# Fitting a nanobody to an Actinomycetota phosphodiesterase

The chemical problem at this site is that exposed hydrophobic side chains lie among arginines and acidic residues, next to a tyrosine-bearing loop. A binder has to cover the greasy parts without leaving the polar groups stranded. The target here was a phosphodiesterase from Actinomycetota, and the binder was a nanobody (VHH). All structures and binding changes below were computed, and none was confirmed by measurement.

Target sequence: MPDNPARSAQAATDLWSDVERSGYYPELMADALRAAIGSDDILAHVVHQETTIDDDMGIRRHVTVLVATPARLVVCHTDEHPPAEGHPYPHATTTTEVVPISRITSVALTTTVANPAAYVPGAACREATLVIGWGAVGHLDLEPASCGDENCEADHGYTGTMSADDLSLRVSEDGDGPAVVAQVLHFAGVVSEAASRART

Starting nanobody: QVQLVESGGGMVQPGGSLRLSCAASGFTSSNYIDSWVRRAPGKGPEWVSDINSDGSGIWYADSVKGRFTISRDNAKNTLYLQMNSLKPEDTALYYCARIEPNGYPISDHWGQGTQVTVSS

The predicted pose of the binder on its target:
């Protein structure tokens, strides 16, 4: 838990700096995050980016922002979509999930270190996978299957995604940098502590 | 006129190294996310790496983690990709791109690319 207001203010400054640095609709993301966070102190955050490319050389960026407050876990994800009928420019869809800390049922952190025989206490983690669960009921979303091309019109039948009430995030030093790995490790600890307290 | 020009490709044996460059000209600022993308023969395009405008954010595809290093020099308006421990599957035409900070419009300047061929 935060020990003083100065640490909370620095955590907020760090969040907004990382959102700006992502370079992916930073004002759009910030507005969504502020609405979800409200007046809560910011305890920890993660800003994680993925980039994909479609068959037409269209670069698509996917940014996920996680924020932990004493009361809530905020998951904010923005996706850009190409122009569509009635929309002559790309559009963005921002999904903001706000989960009460008391609903969090599990925090699983898997870490990987290289050369364990040479491990030194406190050594940097090379890879981390964070899984946070907050629901007992999964959701199944069915949608038309595709070949991975958003513009493909062929009928591929249906594919399903099981939308459990959870979050899964994998980061690595080589892929995301040591700062993002450190954010995930810290975030996991903060959420775990907050969830533990809320359940009592 | 804004322009991106890739260079530094060539033929190399497995395990070798190459350094790609992407020279940017005509841009009035360096406030972009720069990206490397590759297209292997007979395959669709594959994103390789991104770097944000001040170099503090760097991202890699799983296929190149630990082997490739992206960097940029804003004073020279040049983007780099250091490729080590090259494998035959790295054979591809490599392109650079600039991505607007707000995600649109994506730069429509794709050079002709620079060919990397890894074979024994």
């Amino acid at each position: 838990m935060p020990d003083n207001p100065a640490r909370s203010a620095q955590a907020a400054t760090d969040l907004w700096s990382d959102v700006e640095r992502s370079g992916y609709y930073p004002e759009l993301m910030a507005d969504a995050l502020r609405a979800a966070i409200g007046s809560d102190d910011i305890l920890a955050h993660v800003v994680h980016q993925e980039t994909t490319i479609d068959d037409d050389m269209g670069i698509r960026r996917h940014v996920t922002v996680l924020v932990a407050t004493p009361a809530r876990l905020v998951v904010c994800h923005t996706d850009e979509h190409p122009p569509a009928e009635g929309h002559p420019y790309p559009h963005a869809t921002t999904t903001t999930e706000v989960v009460p800390i008391s609903r969090i049922t599990s925090v699983a952190l898997t870490t990987t270190v290289a050369n364990p025989a040479a491990y030194v206490p406190g050594a940097a983690c090379r890879e981390a996978t964070l899984v946070i669960g907050w629901g007992a009921v999964g959701h199944l979303d069915l949608e038309p299957a595709s070949c991975g091309d958003e513009n493909c019109e062929a009928d591929h039948g249906y594919t399903g995604t099981m939308s459990a009430d959870d979050l899964s995030l994998r980061v690595s030093e080589d892929g995301d940098g040591p700062a993002v790995v450190a954010q995930v490790l810290h975030f996991a600890g903060v959420v775990s502590e907050a969830a533990s307290r809320a359940r009592t | 006129q804004v322009q991106l020009v890739e260079s530094g490709g060539g033929m190399v044996q497995p395990g070798g190294s190459l350094r790609l460059s992407c020279a940017a000209s005509g841009f009035t600022s360096s406030n972009y996310i720069d990206s490397w993308v590759r297209r292997a023969p007979g395959k669709g395009p594959e994103w390789v790496s991104d770097i944000n405008s001040d170099g503090s954010g760097i991202w890699y595809a799983d296929s190149v983690k630990g082997r490739f290093t992206i960097s940029r020099d804003n004073a020279k308006n040049t983007l780099y990709l250091q490729m080590n421990s090259l494998k035959p599957e790295d054979t591809a035409l490599y392109y650079c791109a600039r991505i607007e900070p707000n995600g649109y419009p994506i730069s429509d300047h794709w050079g002709q690319g620079t060919q990397v061929t890894v074979s024994s």

Numbering runs sequentially along each chain and follows no antibody scheme. Each mutant was made from the best design so far, which I call the baseline.

In the starting model, the nanobody's framework residues Val37, Pro45, Trp47, Tyr95 and Trp110 covered the target's hydrophobic patch of Ile53, Met57 and Ile59. Binder Asp62 formed a salt bridge with target Arg170.

## CDR1 and CDR2 near the target's strands and helix

The first swap was Ser35Glu, and the predicted hold on the target became much looser. Binder Ser35 had only grazed target Ile59. The mutant gave no reliable pose, so I can only infer that a longer, charged side chain was a poor neighbor for that hydrophobic residue.

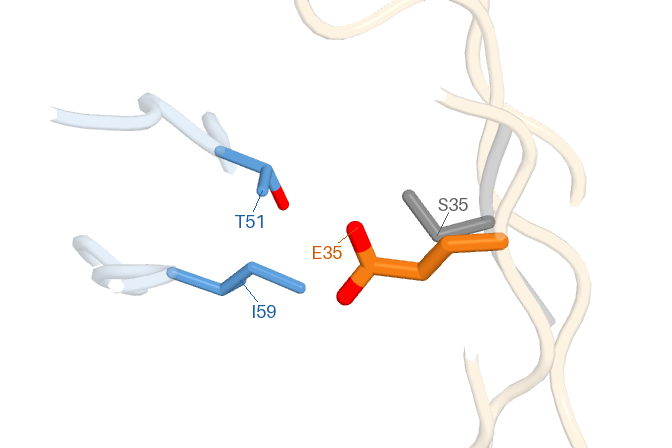
Ser35Glu is shown near target Thr51 and Ile59, with the old side chain gray, the new one orange and target residues blue. Only one of the repeated predictions is pictured each time, with dashes for its possible hydrogen bonds; a bond that most other predictions lack is treated as absent in the text.

The binder bearing Asn52Arg was predicted to stick less well than the baseline. In CDR2, Asn52 had hydrogen-bonded to the backbone of target Arg21. Extra bulk and a positive charge beside that arginine may have been unwelcome, but the complex could not be modelled with confidence.

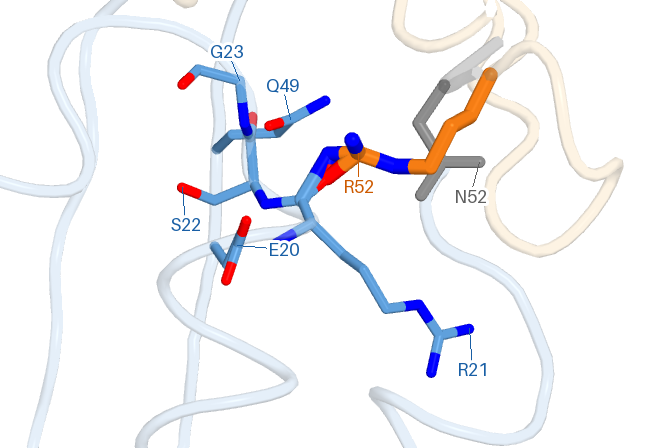
Asn52Arg is shown with target Glu20, Arg21, Ser22, Gly23 and Gln49.

## CDR3 between Arg61 and the tyrosine loop

The predicted effect of Ile99Phe/Asn102Ser was weaker binding. Binder Ile99 had rested against target Ile59 and Arg61, while Asn102 brushed target Tyr25 and Pro26. With paired swaps and no trustworthy pose, neither could be blamed alone.

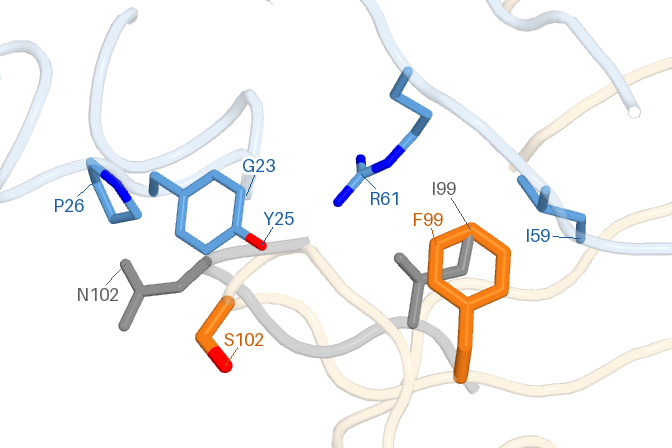
Ile99Phe/Asn102Ser is shown with target Gly23, Tyr25, Pro26, Ile59 and Arg61.

Next came Ile99Gly/Pro101Leu, and the computed hold was tighter, making this the new baseline. Gly99 gave up the isoleucine's packing and kept just a light touch on target Arg61. Binder Pro101 had contacted target Gly23 and shared a backbone hydrogen bond with Tyr25, whereas Leu101 lay against Gly23 and Tyr24.

Elsewhere, binder Ile106 gained packing against target Tyr24 and Tyr25. Target Arg61 lost its contact with binder Ile33 but formed a salt bridge with binder Asp108. Glycine may have given CDR3 room to settle while leucine supplied a nonpolar partner for the tyrosine, though this mutant could not separate the two effects.

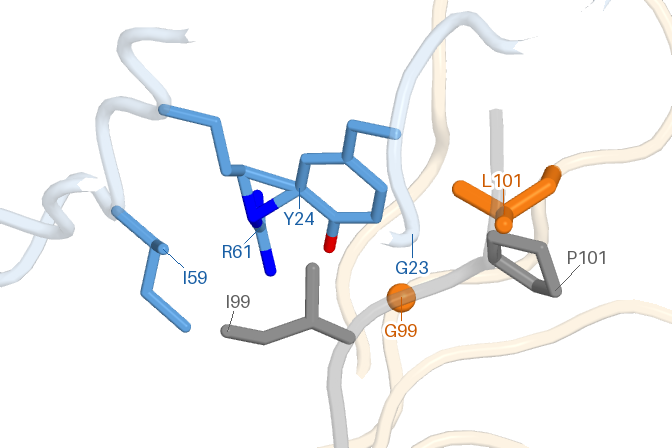
Ile99Gly/Pro101Leu is shown with target Gly23, Tyr24, Ile59 and Arg61.

The binder bearing Gly99Phe/Pro105Asn was predicted to stick far worse than the new baseline. Gly99 had sat just within reach of target Arg61, and Pro105 had leaned on target Tyr89 and Pro90. Crowding at 99 and loss of the proline's rigid, nonpolar ring were both plausible causes, with no dependable pose to decide between them.

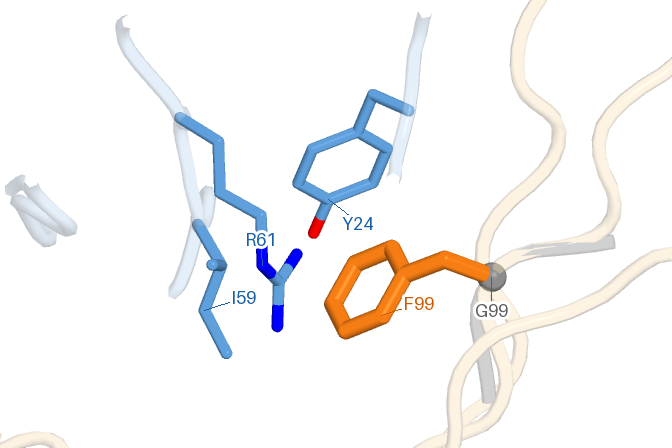
The Gly99Phe swap is shown with target Tyr24, Ile59 and Arg61.

## The CDRs around target Arg21, Tyr24 and Arg61

The expected effect of Gly57Gln was weaker binding. Binder Gly57, in CDR2, had made no lasting contact. The glutamine reached target Arg21, while binder Ile106 came away from target Tyr24. Those contacts did not clearly explain the result, and the loop may simply have preferred glycine's backbone freedom.

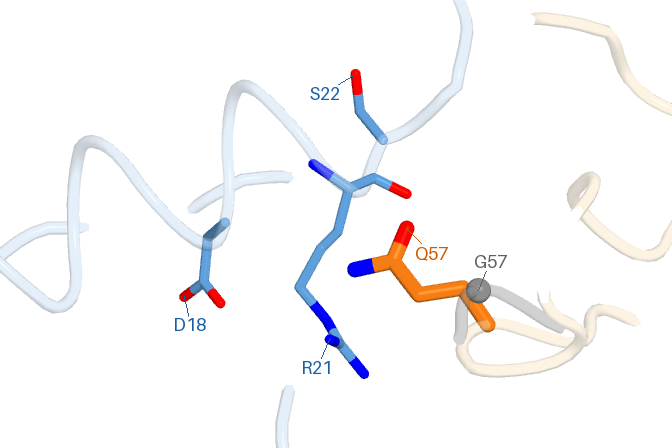
Gly57Gln is shown with target Asp18, Arg21 and Ser22.

With Ile33Met, the modelled hold tightened, and the swap joined the baseline. In CDR1, Ile33 had only skimmed target Ser22 and Gly23. Met33 packed against target Tyr24, which also gained a hydrogen bond from binder Asp50. The flexible, unbranched methionine probably reached the ring more easily than isoleucine could.

The gain came even though binder Asn52 lost its bond to the target Arg21 backbone and binder Ile106 lost its contact with Tyr24, so neither interaction looked essential.

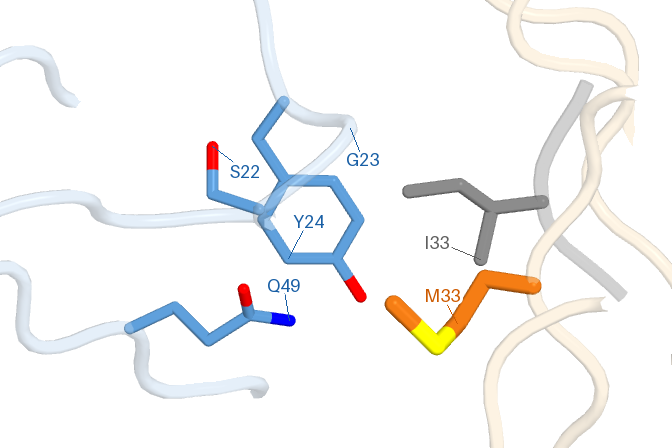
Ile33Met is shown with target Ser22, Gly23, Tyr24 and Gln49.

The binder bearing Gly99Phe alone was predicted to stick far worse than the baseline. Glycine had made only glancing contact with target Arg61, and the mutant could not be placed reliably. This time phenylalanine was isolated as the cause, suggesting too little room for a ring beside target Ile59 and Arg61.

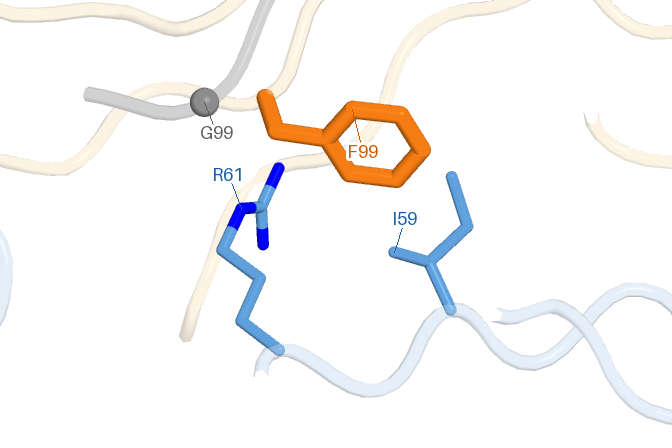
Gly99Phe is shown with target Ile59 and Arg61.

## CDR2 and CDR3 across the site

The predicted effect of Ser56Gly was weaker binding. Both the old and new residues just brushed target Arg21. Farther off, binder Ile106 regained contact with target Tyr24, but binder Asp50 lost its hydrogen bond to that tyrosine. The cost may therefore have been indirect, through a change in how CDR2 sat.

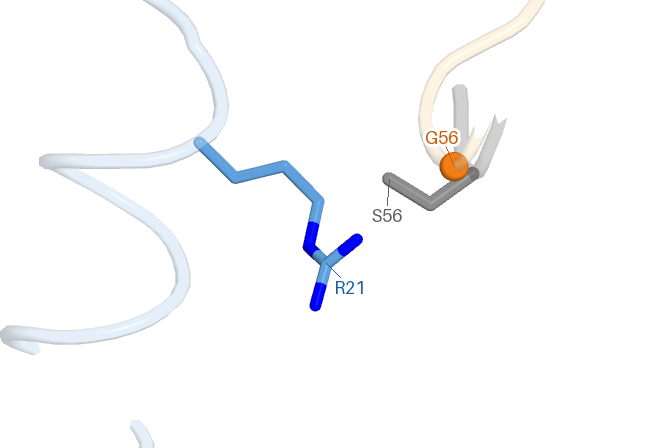
Ser56Gly is shown with target Arg21.

After Trp59Asn, the computed hold was much looser. The tryptophan had lain against target Gln49, whereas asparagine made only faint contact with Gln49, Gly175 and Asp176. The nanobody shifted, bringing its Met33 against target Arg61 and its Asp50 against target Thr51, and breaking the Asp50 bond to Tyr24. The broad indole ring probably served as a brace that a small amide could not replace.

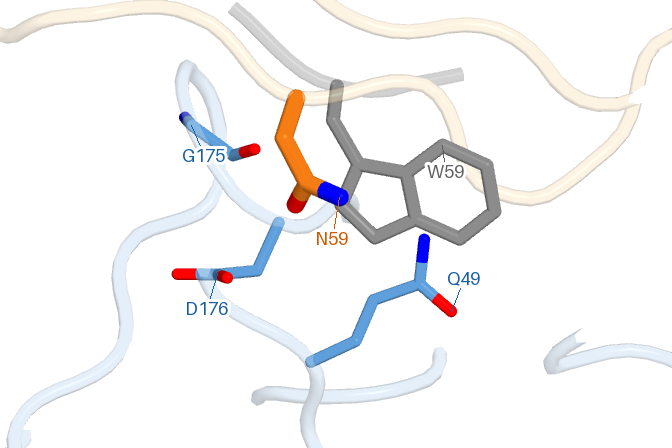
Trp59Asn is shown with target Gln49, Gly175 and Asp176.

The binder bearing Ile106Gly was predicted to stick much less well. Ile106 had packed against target Tyr25 and Arg61, and glycine kept no stable contact. The binder moved, its Met33 and Asp50 leaving target Tyr24 and its Tyr104 leaving target Tyr25. New contacts, including a salt bridge from binder Asp50 to target Arg61, did not compensate. I read the isoleucine as a hydrophobic support for the whole arrangement.

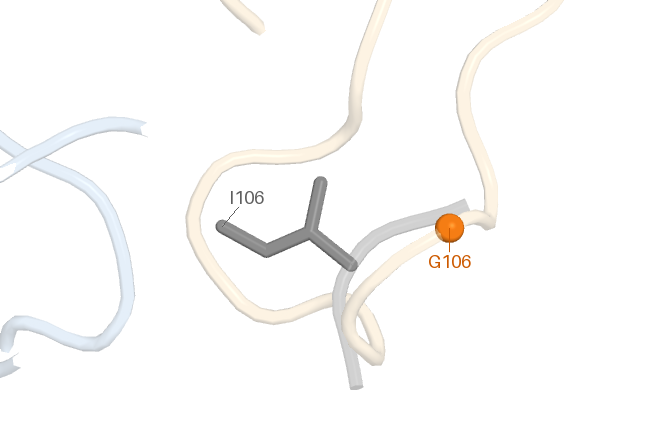
Ile106Gly is shown with the old binder laid onto the new pose and no target residue near enough to draw.

The expected effect of Ser56Lys was far weaker binding. Lysine packed against target Arg21, which serine had hardly reached, and binder Asn52 and Trp59 gained contacts with the same helix. Meanwhile, binder Met33 and Asp50 let go of target Tyr24, and binder Tyr60 lost its backbone hydrogen bond with target Gly175. This looked like a poor trade, perhaps worsened by bringing like charges together.

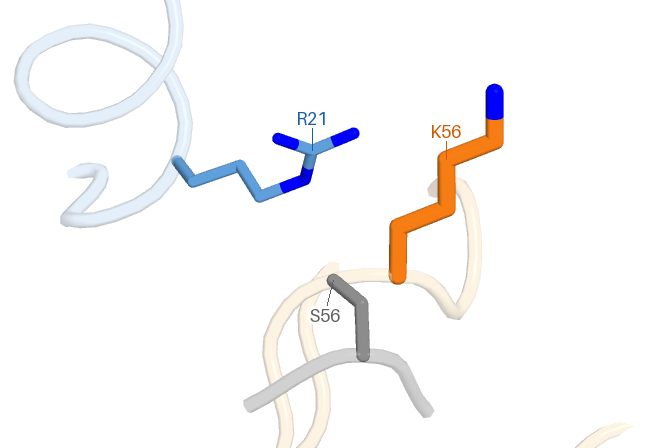
Ser56Lys is shown with target Arg21.

## CDR3 by the tyrosine loop and the target's prolines

With Ile106Tyr, the predicted hold loosened greatly. The tyrosine lay on target Pro83 and Pro90, away from the isoleucine's partners Tyr25 and Arg61. Binder Asp50 and Tyr104 lost their contacts with target Tyr24 and Tyr25 respectively, and gains at target Arg21, Thr51 and Arg61 did not make up for it. The ring was probably too large for the isoleucine's niche.

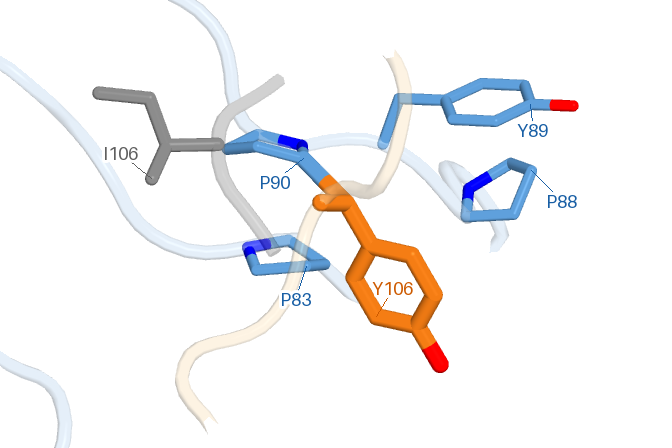
Ile106Tyr is shown with target Pro83, Pro88, Tyr89 and Pro90, with the old binder laid onto the new pose.

The binder bearing Leu101Pro, a return to the starting residue, was computed to stick far worse. Leucine had packed against target Gly23 and Tyr24, while proline merely skimmed those residues and Pro26. The pose changed, with binder Met33 and Asp50 exchanging target Tyr24 for Arg61 and binder Tyr104 leaving Tyr25. Leucine thus mattered in its own right in this background, presumably for its longer reach.

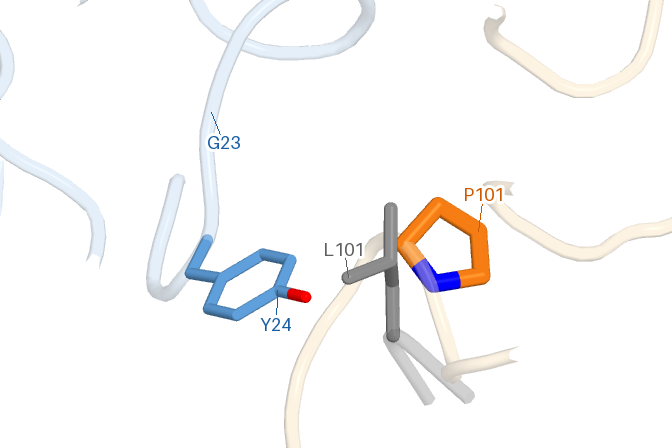
Leu101Pro is shown with target Gly23 and Tyr24.

The predicted effect of Asn52Tyr/Ile106Asp was much weaker binding. Tyr52 lost the asparagine's faint contact with target Arg21, and Asp106 left target Tyr25 and Arg61 to graze Pro83 and Pro90. Binder Pro105 picked up target Glu80, but binder Asp50, Leu101 and Tyr104 all lost contacts with the target tyrosines. Losing the hydrophobic side chain at 106 would fit the earlier mutants, although the swap at 52 may have contributed.

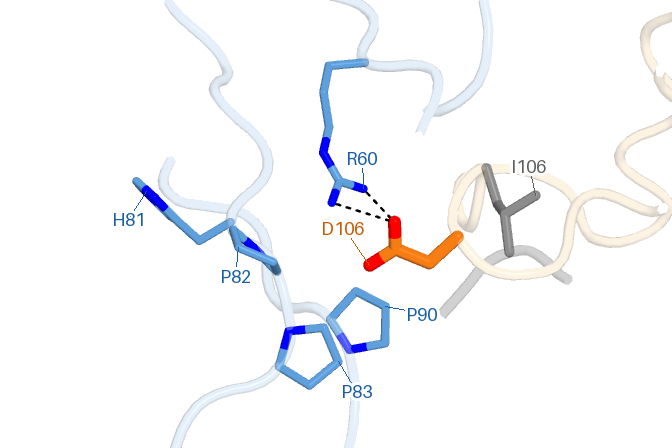
The Ile106Asp swap is shown with target Arg60, His81, Pro82, Pro83 and Pro90, with the old binder laid onto the new pose.

With Ser107Glu, the modelled hold became tighter, and the swap was kept. Neither side chain made a persistent contact with the target, so the contacts did not explain the gain.

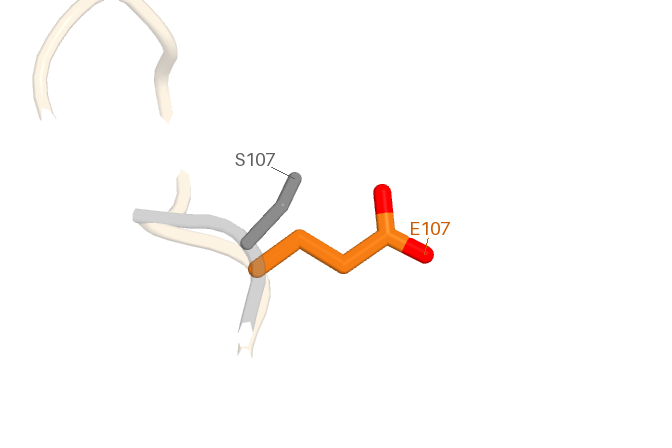
Ser107Glu is shown with no target residue near enough to draw.

## What the target wants from a binder

The best design carried Ile33Met/Ile99Gly/Pro101Leu/Ser107Glu. It was predicted to bind far better than the starting nanobody, and its interface was modelled with confidence.

Final nanobody: QVQLVESGGGMVQPGGSLRLSCAASGFTSSNYMDSWVRRAPGKGPEWVSDINSDGSGIWYADSVKGRFTISRDNAKNTLYLQMNSLKPEDTALYYCARGELNGYPIEDHWGQGTQVTVSS

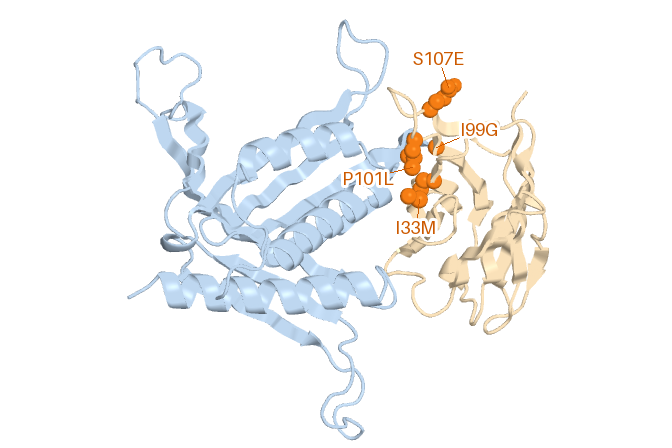
The final complex is shown with the target pale blue, the binder pale orange and the side chains that differ from the start as orange spheres.

The predictions favored a binder that engaged the target's tyrosine loop. Target Tyr24 was best served by long nonpolar side chains at binder positions 33 and 101, methionine and leucine here, plus a hydrogen bond from Asp50. Binder Ile106 supplied a medium-sized aliphatic group against target Tyr25 and Arg61, and Asp108 paired with that arginine's charge. The models also preferred a broad aromatic at binder position 59, glycine at 99 alongside Leu101 and, for unclear reasons, glutamate at 107.

The framework's cover over target Ile53, Met57 and Ile59 was still present in the final model, as was the salt bridge from binder Asp62 to target Arg170, though no swap tested them.

On the binder, the predictions argued against phenylalanine at 99, proline at 101 once Gly99 was present, glutamate at 35, and either removing the side chain at 106 or making it a tyrosine. They also favored leaving Asn52, Ser56 and Gly57 alone, since added packing against target Arg21 never came with better predicted binding.